Biochemist: The target is an HPt domain-containing protein from Candidatus Marinimicrobia: MTEDYLNDPEFIIIRREYLDDLRAKAPENLASAQAGNFEPVRTFGHNLKGNGTSFGFQRISELGADIEKAAIEGAQDILLDRLPKLIEFLGEVTL

The starting nanobody, numbered sequentially along its chain, is: QVQLVESGGGPVEAGGSLRLSCAASGRNLSRYAIAWFRQAPGKEREFLSVLIVIAGWPSIADSVKGRFTMSRDPAKITVYLQMNGLKPEDTAVYYCAAIDLRRWLGYDDADGYDDWGQGTQVTVSS

Here is the predicted structure of the unmutated complex.
Amino acid sequence: MTEDYLNDPEFIIIRREYLDDLRAKAPENLASAQAGNFEPVRTFGHNLKGNGTSFGFQRISELGADIEKAAIEGAQDILLDRLPKLIEFLGEVTL
Amino acid sequence: QVQLVESGGGPVEAGGSLRLSCAASGRNLSRYAIAWFRQAPGKEREFLSVLIVIAGWPSIADSVKGRFTMSRDPAKITVYLQMNGLKPEDTAVYYCAAIDLRRWLGYDDADGYDDWGQGTQVTVSS
């Protein structure tokens, strides 16, 4: 089954590390969005969009797509909505 | 560290097909992502596709979606890039690259990959 790899003990460790890295970076990206500095936020959203599902977190990829699009468009109000939602999700998920 | 060797490049006529191979060796390959990039003369390396070795789920760049596909053999020692409908603009050196999943964030950024093959030349004539 294609989903058995998500429960592999070594991959669970890697998935936890992925989440911990995002927990550190998401508040930094929120601060960047608050300051109007959208370029690093665009890169952050782009990476979330492309790798979230690979680590088993479709919600991270969905939020990443929204964050990337908003950063490209300069939609600060959307960034200030979506980045806290990402932070909330990261606080709720456990492995 | 992963060692990577590309093969299968060569001359091909426009509209033709090629299948590139990337032979990977090293410890703990299941902990790696393996990607295909290409570099045309005078250009930066362009992301084409990536898969996580343990999962085998490829992501393909929009620019080549529908023409290029990526796969691996079940033994996880060889990764492939199937290229169909080739155009002169596809002329480039094609590289495979690998990154430890613990370090992987920039999935389509060449600077995010630690290990690289020597490349294989693809030349598409009109």

Structural biologist: Every structure and outcome here reflects a computed prediction of the interface rather than a laboratory measurement.

Biochemist: How does the nanobody fare with W57->Y in CDR2 and Y107->D in CDR3?

Structural biologist: It comes out behind the starting design, which stays the baseline. Y57 settles against the target's T2, which tryptophan only grazed. However, D107 gives up the tyrosine's packing on target H46 and G50, and the binder's D108 stops packing on H46. Those losses may be the cost, but the two changes aren't separated.

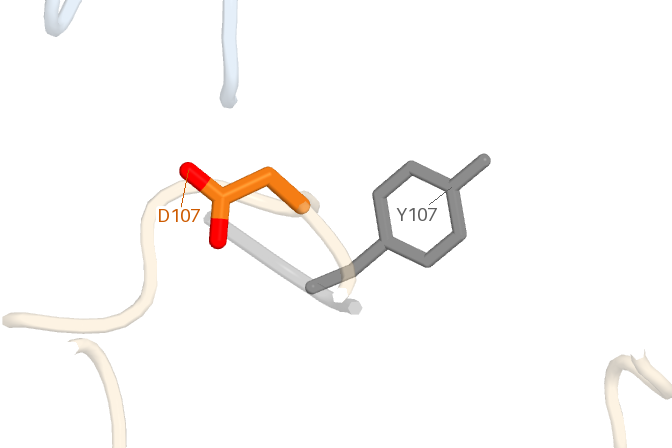
Y107->D is shown with the old binder laid onto the new pose, old side chain gray and new orange, with no target residue (blue in other close-ups) near enough to draw. Only one of the repeated predictions is pictured each time, with dashes for its possible hydrogen bonds; only those that persist from model to model count as bonds in the text.

Biochemist: What about Y107->I alone?

Structural biologist: That mutant falls behind in the prediction. Isoleucine keeps the target's G50 but trades H46 for N51, while binder I52 gains target F11. Hydrophobic bulk alone apparently cannot replace the ring against H46.

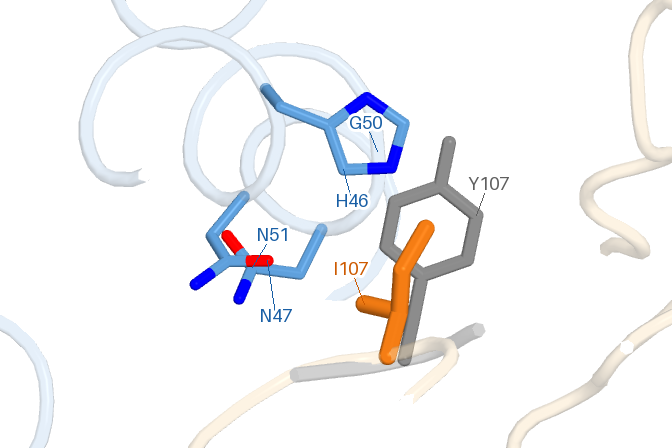
Y107->I is shown with target H46, N47, G50 and N51.

Biochemist: And Y107->H?

Structural biologist: It comes out ahead and becomes the baseline. Histidine lies against target H46 and G50 as tyrosine did, and the binder's W104 adds contact with target S54. A smaller polar ring may preserve the flat packing surface while letting the loop settle better.

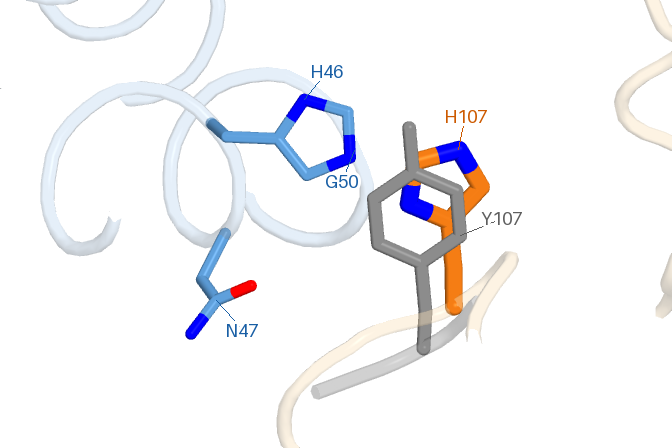
Y107->H appears beside target H46, N47 and G50.

Biochemist: With H107 in place, what do L101->I and R102->E do in CDR3?

Structural biologist: They put the mutant far behind. In the baseline, L101 rests on target F11, while R102 lies along target I14 and forms a salt bridge with E17. The mutant has no reliable placement on the target, so I can't describe its contacts. Glutamate facing E17 would plausibly be repelled, though the isoleucine may contribute too.

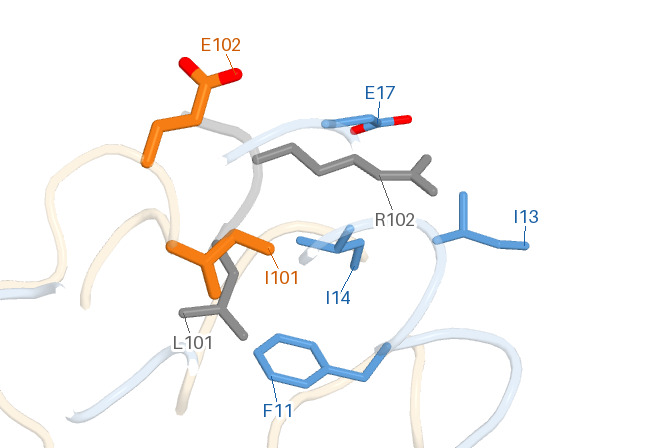
L101->I and R102->E are shown with target F11, I13, I14 and E17.

Biochemist: How about I52->P in CDR2?

Structural biologist: The prediction places it behind. Proline still meets target S54, and new contacts appear, including hydrogen bonds from binder S30 to target E10 and from binder W57's backbone to S54. But binder I54 loses target Y5, and binder R102 loses target I14. Proline's constrained backbone may reshape the loop at a cost the gains don't repay.

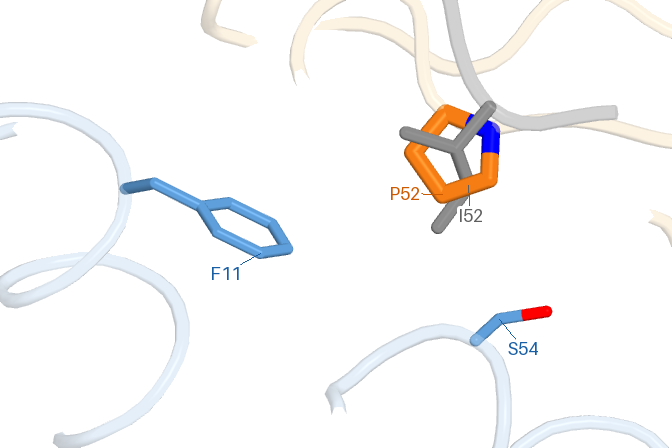
I52->P appears with target F11 and S54.

Biochemist: What if CDR3 takes L101->I and L105->I?

Structural biologist: That pair comes out behind. Position 101 moves from target F11 to I14, and 105 loses its backbone hydrogen bond to target N51, only skimming N47 and N51. Despite gains around CDR2, binder I54 and R102 again lose their packing on target Y5 and I14. Branching next to the backbone may disturb CDR3, at either position.

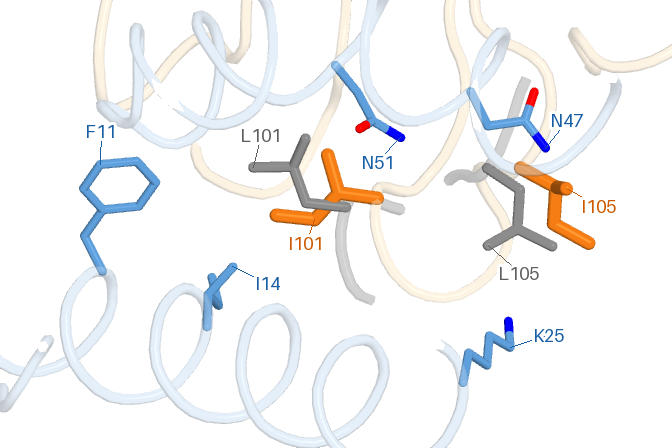
L101->I and L105->I are shown with target F11, I14, K25, N47 and N51.

Biochemist: Where does I54->A in CDR2 land?

Structural biologist: Far behind the baseline. Isoleucine reaches the target's Y5, D8 and F11, whereas alanine hardly reaches Y5. Binder I52 picks up F11, but R102 slips off target I14. The long nonpolar side chain probably fills a space by those aromatic rings that a methyl group leaves open.

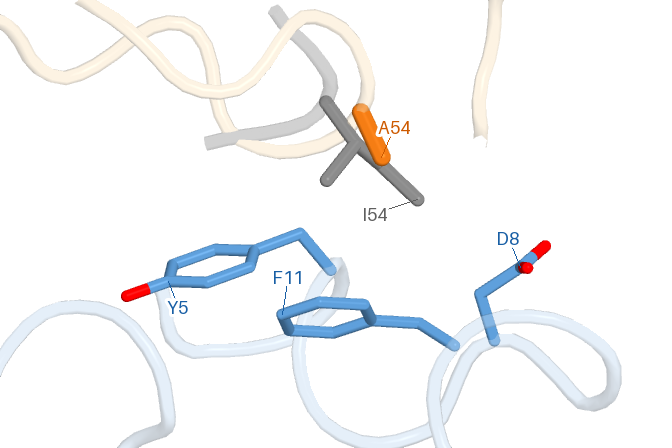
I54->A appears beside target Y5, D8 and F11.

Biochemist: And A55->R in CDR2 with L105->K in CDR3?

Structural biologist: They come out about level, so the baseline stays. R55 keeps alanine's packing on target Y5 and adds a hydrogen bond to it, although binder W57 loses Y5. K105 retains the backbone bond to target N51 and forms a salt bridge with target D21, but sits near the target's positive K25. The gains and costs may cancel.

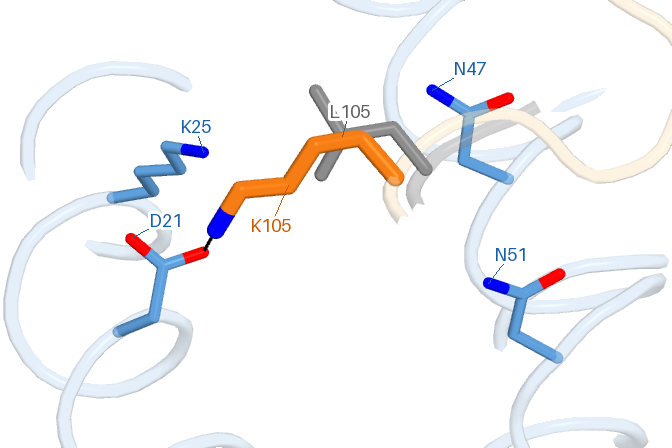
L105->K is shown with target D21, K25, N47 and N51.

Biochemist: What happens with I52->L and A55->I, both in CDR2?

Structural biologist: The mutant drops far behind. Position 52 still sits against target S54, and 55 against target Y5. The one loss is binder D108's packing on target H46, so the contacts don't really explain a drop this large.

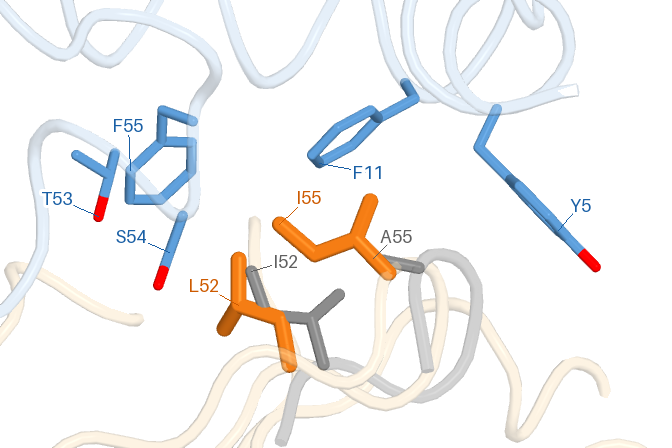
I52->L and A55->I appear with target Y5, F11, T53, S54 and F55.

Biochemist: How does H107->T compare?

Structural biologist: It comes out far behind in the prediction. Histidine's packing on target H46 and G50 gives way to a faint touch on N47, and binder D108 also stops packing on H46. Together with the isoleucine result, this suggests that a flat ring suits the spot better than a branched side chain.

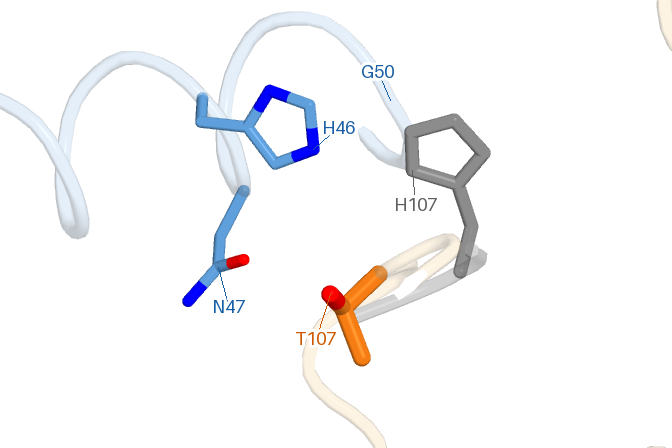
H107->T is shown beside target H46, N47 and G50.

Biochemist: What about A55->M with L105->V?

Structural biologist: Those changes leave it behind. Methionine extends from target Y5 to F11 and S54, binder I52 gains F11, and valine preserves the backbone bond to target N51. The contacts offer no clear reason for the setback, and they show that touching more of the target needn't improve a design.

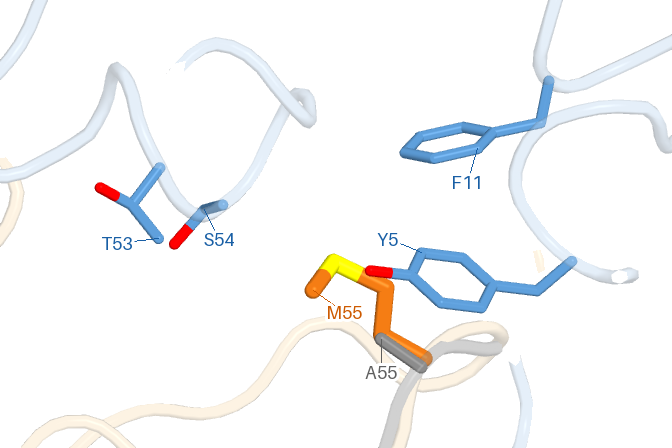
A55->M appears with target Y5, F11, T53 and S54.

Biochemist: And R31->Y in CDR1 with L105->V?

Structural biologist: This mutant comes out ahead, and both changes enter the baseline. Tyrosine leans on target I14 as arginine did, and V105 keeps the backbone bond to target N51. An aromatic ring may suit nonpolar I14 better, but the contact partners are unchanged and neither change is tested alone.

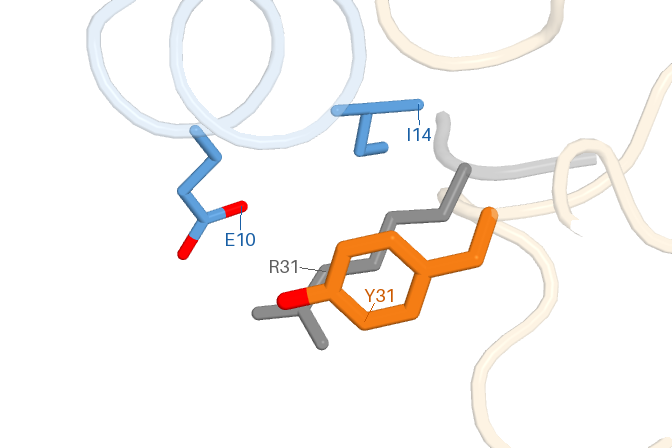
R31->Y is shown with target E10 and I14.

Biochemist: From that baseline, what do A55->Y and D108->S give?

Structural biologist: A mutant that is far behind, with no dependable predicted arrangement on the target. Beforehand, A55 sits against target Y5, while D108 in CDR3 has no consistent target contact by this stage. Tyrosine might crowd the Y5 region, or the aspartate might support its own loop, and I can't tell those apart.

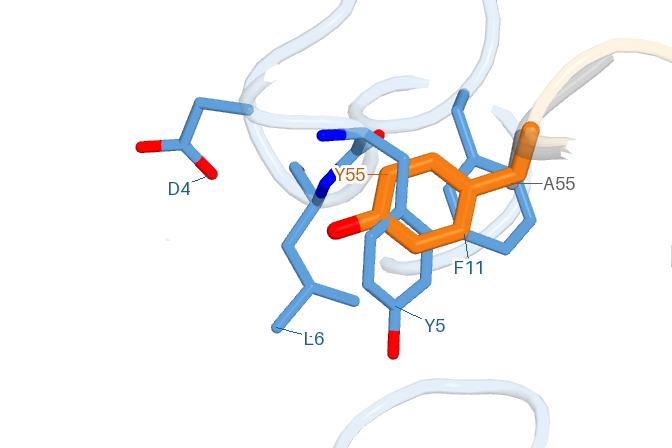
A55->Y, with the mutant laid onto the earlier design's pose, is shown with target D4, Y5, L6 and F11.

Biochemist: How do W104->Y and H107->Y fare in CDR3?

Structural biologist: The prediction puts them far behind. Y104 keeps tryptophan's contact with target F55 and adds Y18, D21 and a backbone bond to N51. Y107 presses on target N51, whereas histidine only brushes G50 in this baseline. These contacts don't account for the result. The earlier preference for histidine at 107 may explain part of it, leaving the effect at 104 uncertain.

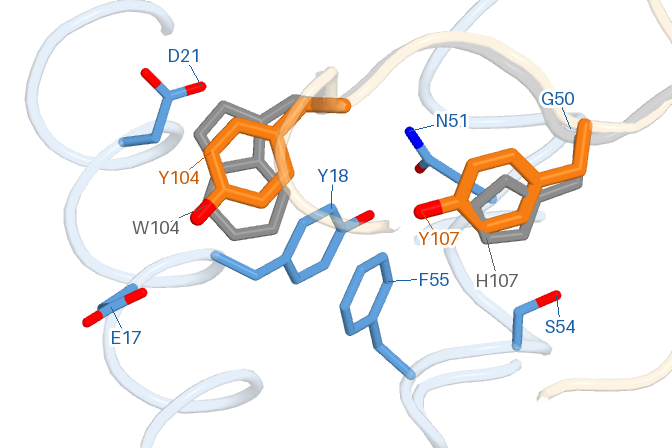
W104->Y and H107->Y appear with target E17, Y18, D21, G50, N51, S54 and F55.

Biochemist: What does V50->N do in CDR2?

Structural biologist: It comes out far behind. Valine has no lasting contact with the target, and asparagine only grazes target S54, so the interface says little. Perhaps valine supports the nanobody's own packing, which a polar amide would unsettle.

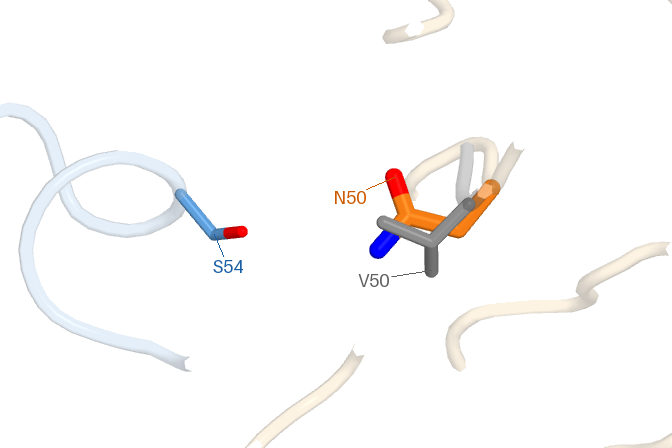
V50->N is shown near target S54.

Biochemist: And V105->K with G106->A in CDR3?

Structural biologist: That pair moves ahead and becomes the baseline. K105 keeps the backbone bond to target N51. Where glycine merely skimmed target N47, A106 bonds to it through the backbone and nestles against H46 and G50, although binder I52 leaves target S54. The added methyl may fill a small gap and steady the loop, but lysine could share the credit.

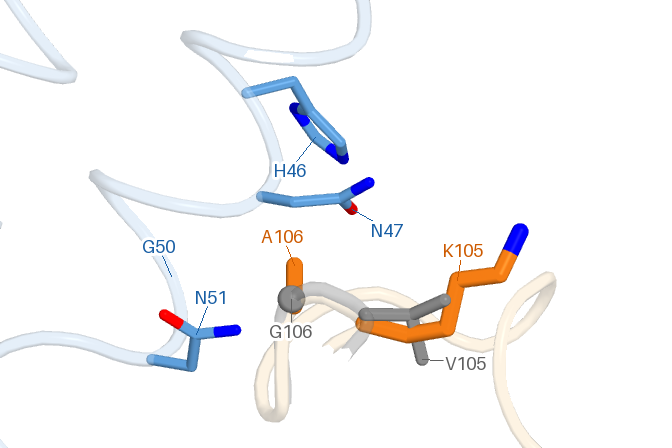
G106->A and V105->K appear with target H46, N47, G50 and N51.

Biochemist: How does R102->S compare with that?

Structural biologist: It falls far behind. Arginine's salt bridge to target E17 disappears, and serine scarcely reaches I14 or E17. The binder shifts, bringing its Y31 onto target D8 and E10, while its I54, A55 and L101 lose target E10, F11 and F55, respectively. The charge pair probably helps hold the nanobody in position.

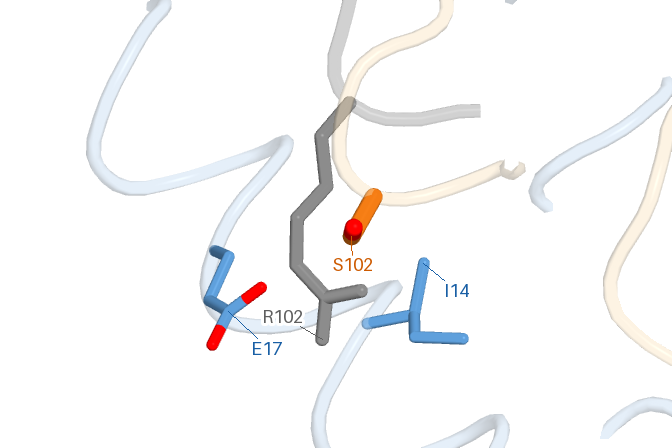
R102->S is shown with target I14 and E17.

Biochemist: What if A55->S accompanies R102->S?

Structural biologist: The mutant comes out behind the baseline. Again the salt bridge goes and the binder shifts, with its Y31 meeting target D8 and E10. S55 keeps target Y5 but lacks alanine's contact with F11. The setback is smaller than with R102->S alone, so S55 may soften it, though the contacts don't show how.

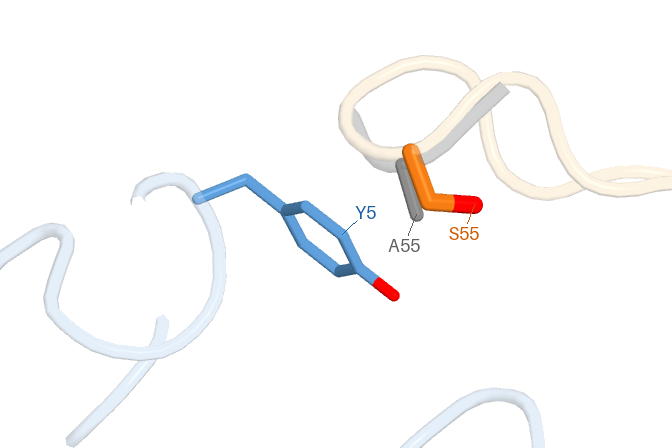
A55->S appears beside target Y5, with the old binder laid onto the new pose.

Biochemist: And I52->A?

Structural biologist: That one is far behind in the prediction. Alanine still touches target F11, but binder R102 loses its salt bridge to target E17, and binder W104 moves from target I14 and E17 to L22, K25 and F44. Isoleucine's particular shape may help position CDR3 indirectly.

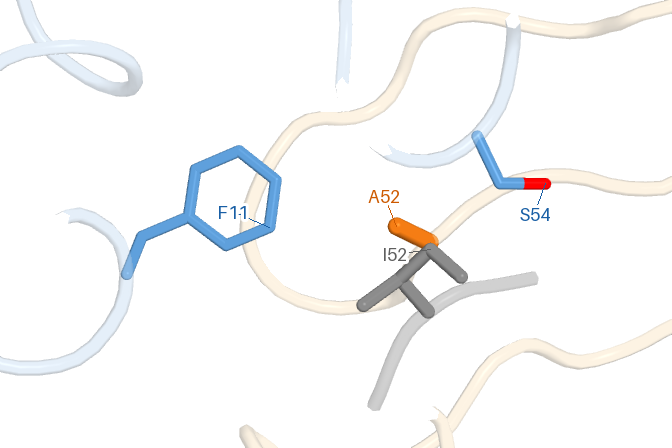
I52->A is shown with target F11 and S54.

Biochemist: Which design is best overall?

Structural biologist: The one carrying R31->Y, L105->K, G106->A and Y107->H. It comes out far ahead of the start, with a confidently predicted interface, and its sequence is: QVQLVESGGGPVEAGGSLRLSCAASGRNLSYYAIAWFRQAPGKEREFLSVLIVIAGWPSIADSVKGRFTMSRDPAKITVYLQMNGLKPEDTAVYYCAAIDLRRWKAHDDADGYDDWGQGTQVTVSS

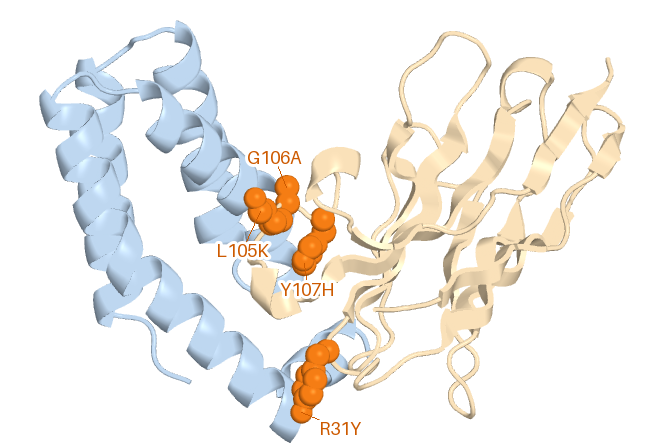
The whole final complex is shown with the target pale blue, the binder pale orange and the side chains that differ from the start as orange spheres.

Biochemist: So what does this target want from a binder?

Structural biologist: The predictions favor closely fitted nonpolar side chains around the target's Y5, F11 and I14. In the binder, that means isoleucine at 52 and 54, accompanied in the best design by Y31, A55, W57 and L101. They also favor a long, positive side chain at 102, here arginine, to pair with target E17.

Further along CDR3, the modelled W104 spreads its broad ring across target I14, E17, Y18, D21 and F55, though it is never changed alone. Binder 105 bonds to target N51 through its backbone, which accommodates leucine, valine or lysine but loses the bond in the isoleucine mutant. A small alanine at 106 fits against target H46 and G50. Histidine is the favored residue tried at 107, where it ends up hydrogen-bonding to target G50 and S54, while binder D109 bonds to target H46.

The predictions argue against shortening binder 52, 54 or 102, putting proline at 52, or placing isoleucine or threonine at 107. They also disfavor asparagine at 50, even though valine there makes no regular target contact. No mutant with a bulky residue at 55 comes out ahead, so small is the safer choice, although each of those mutants carries a second change.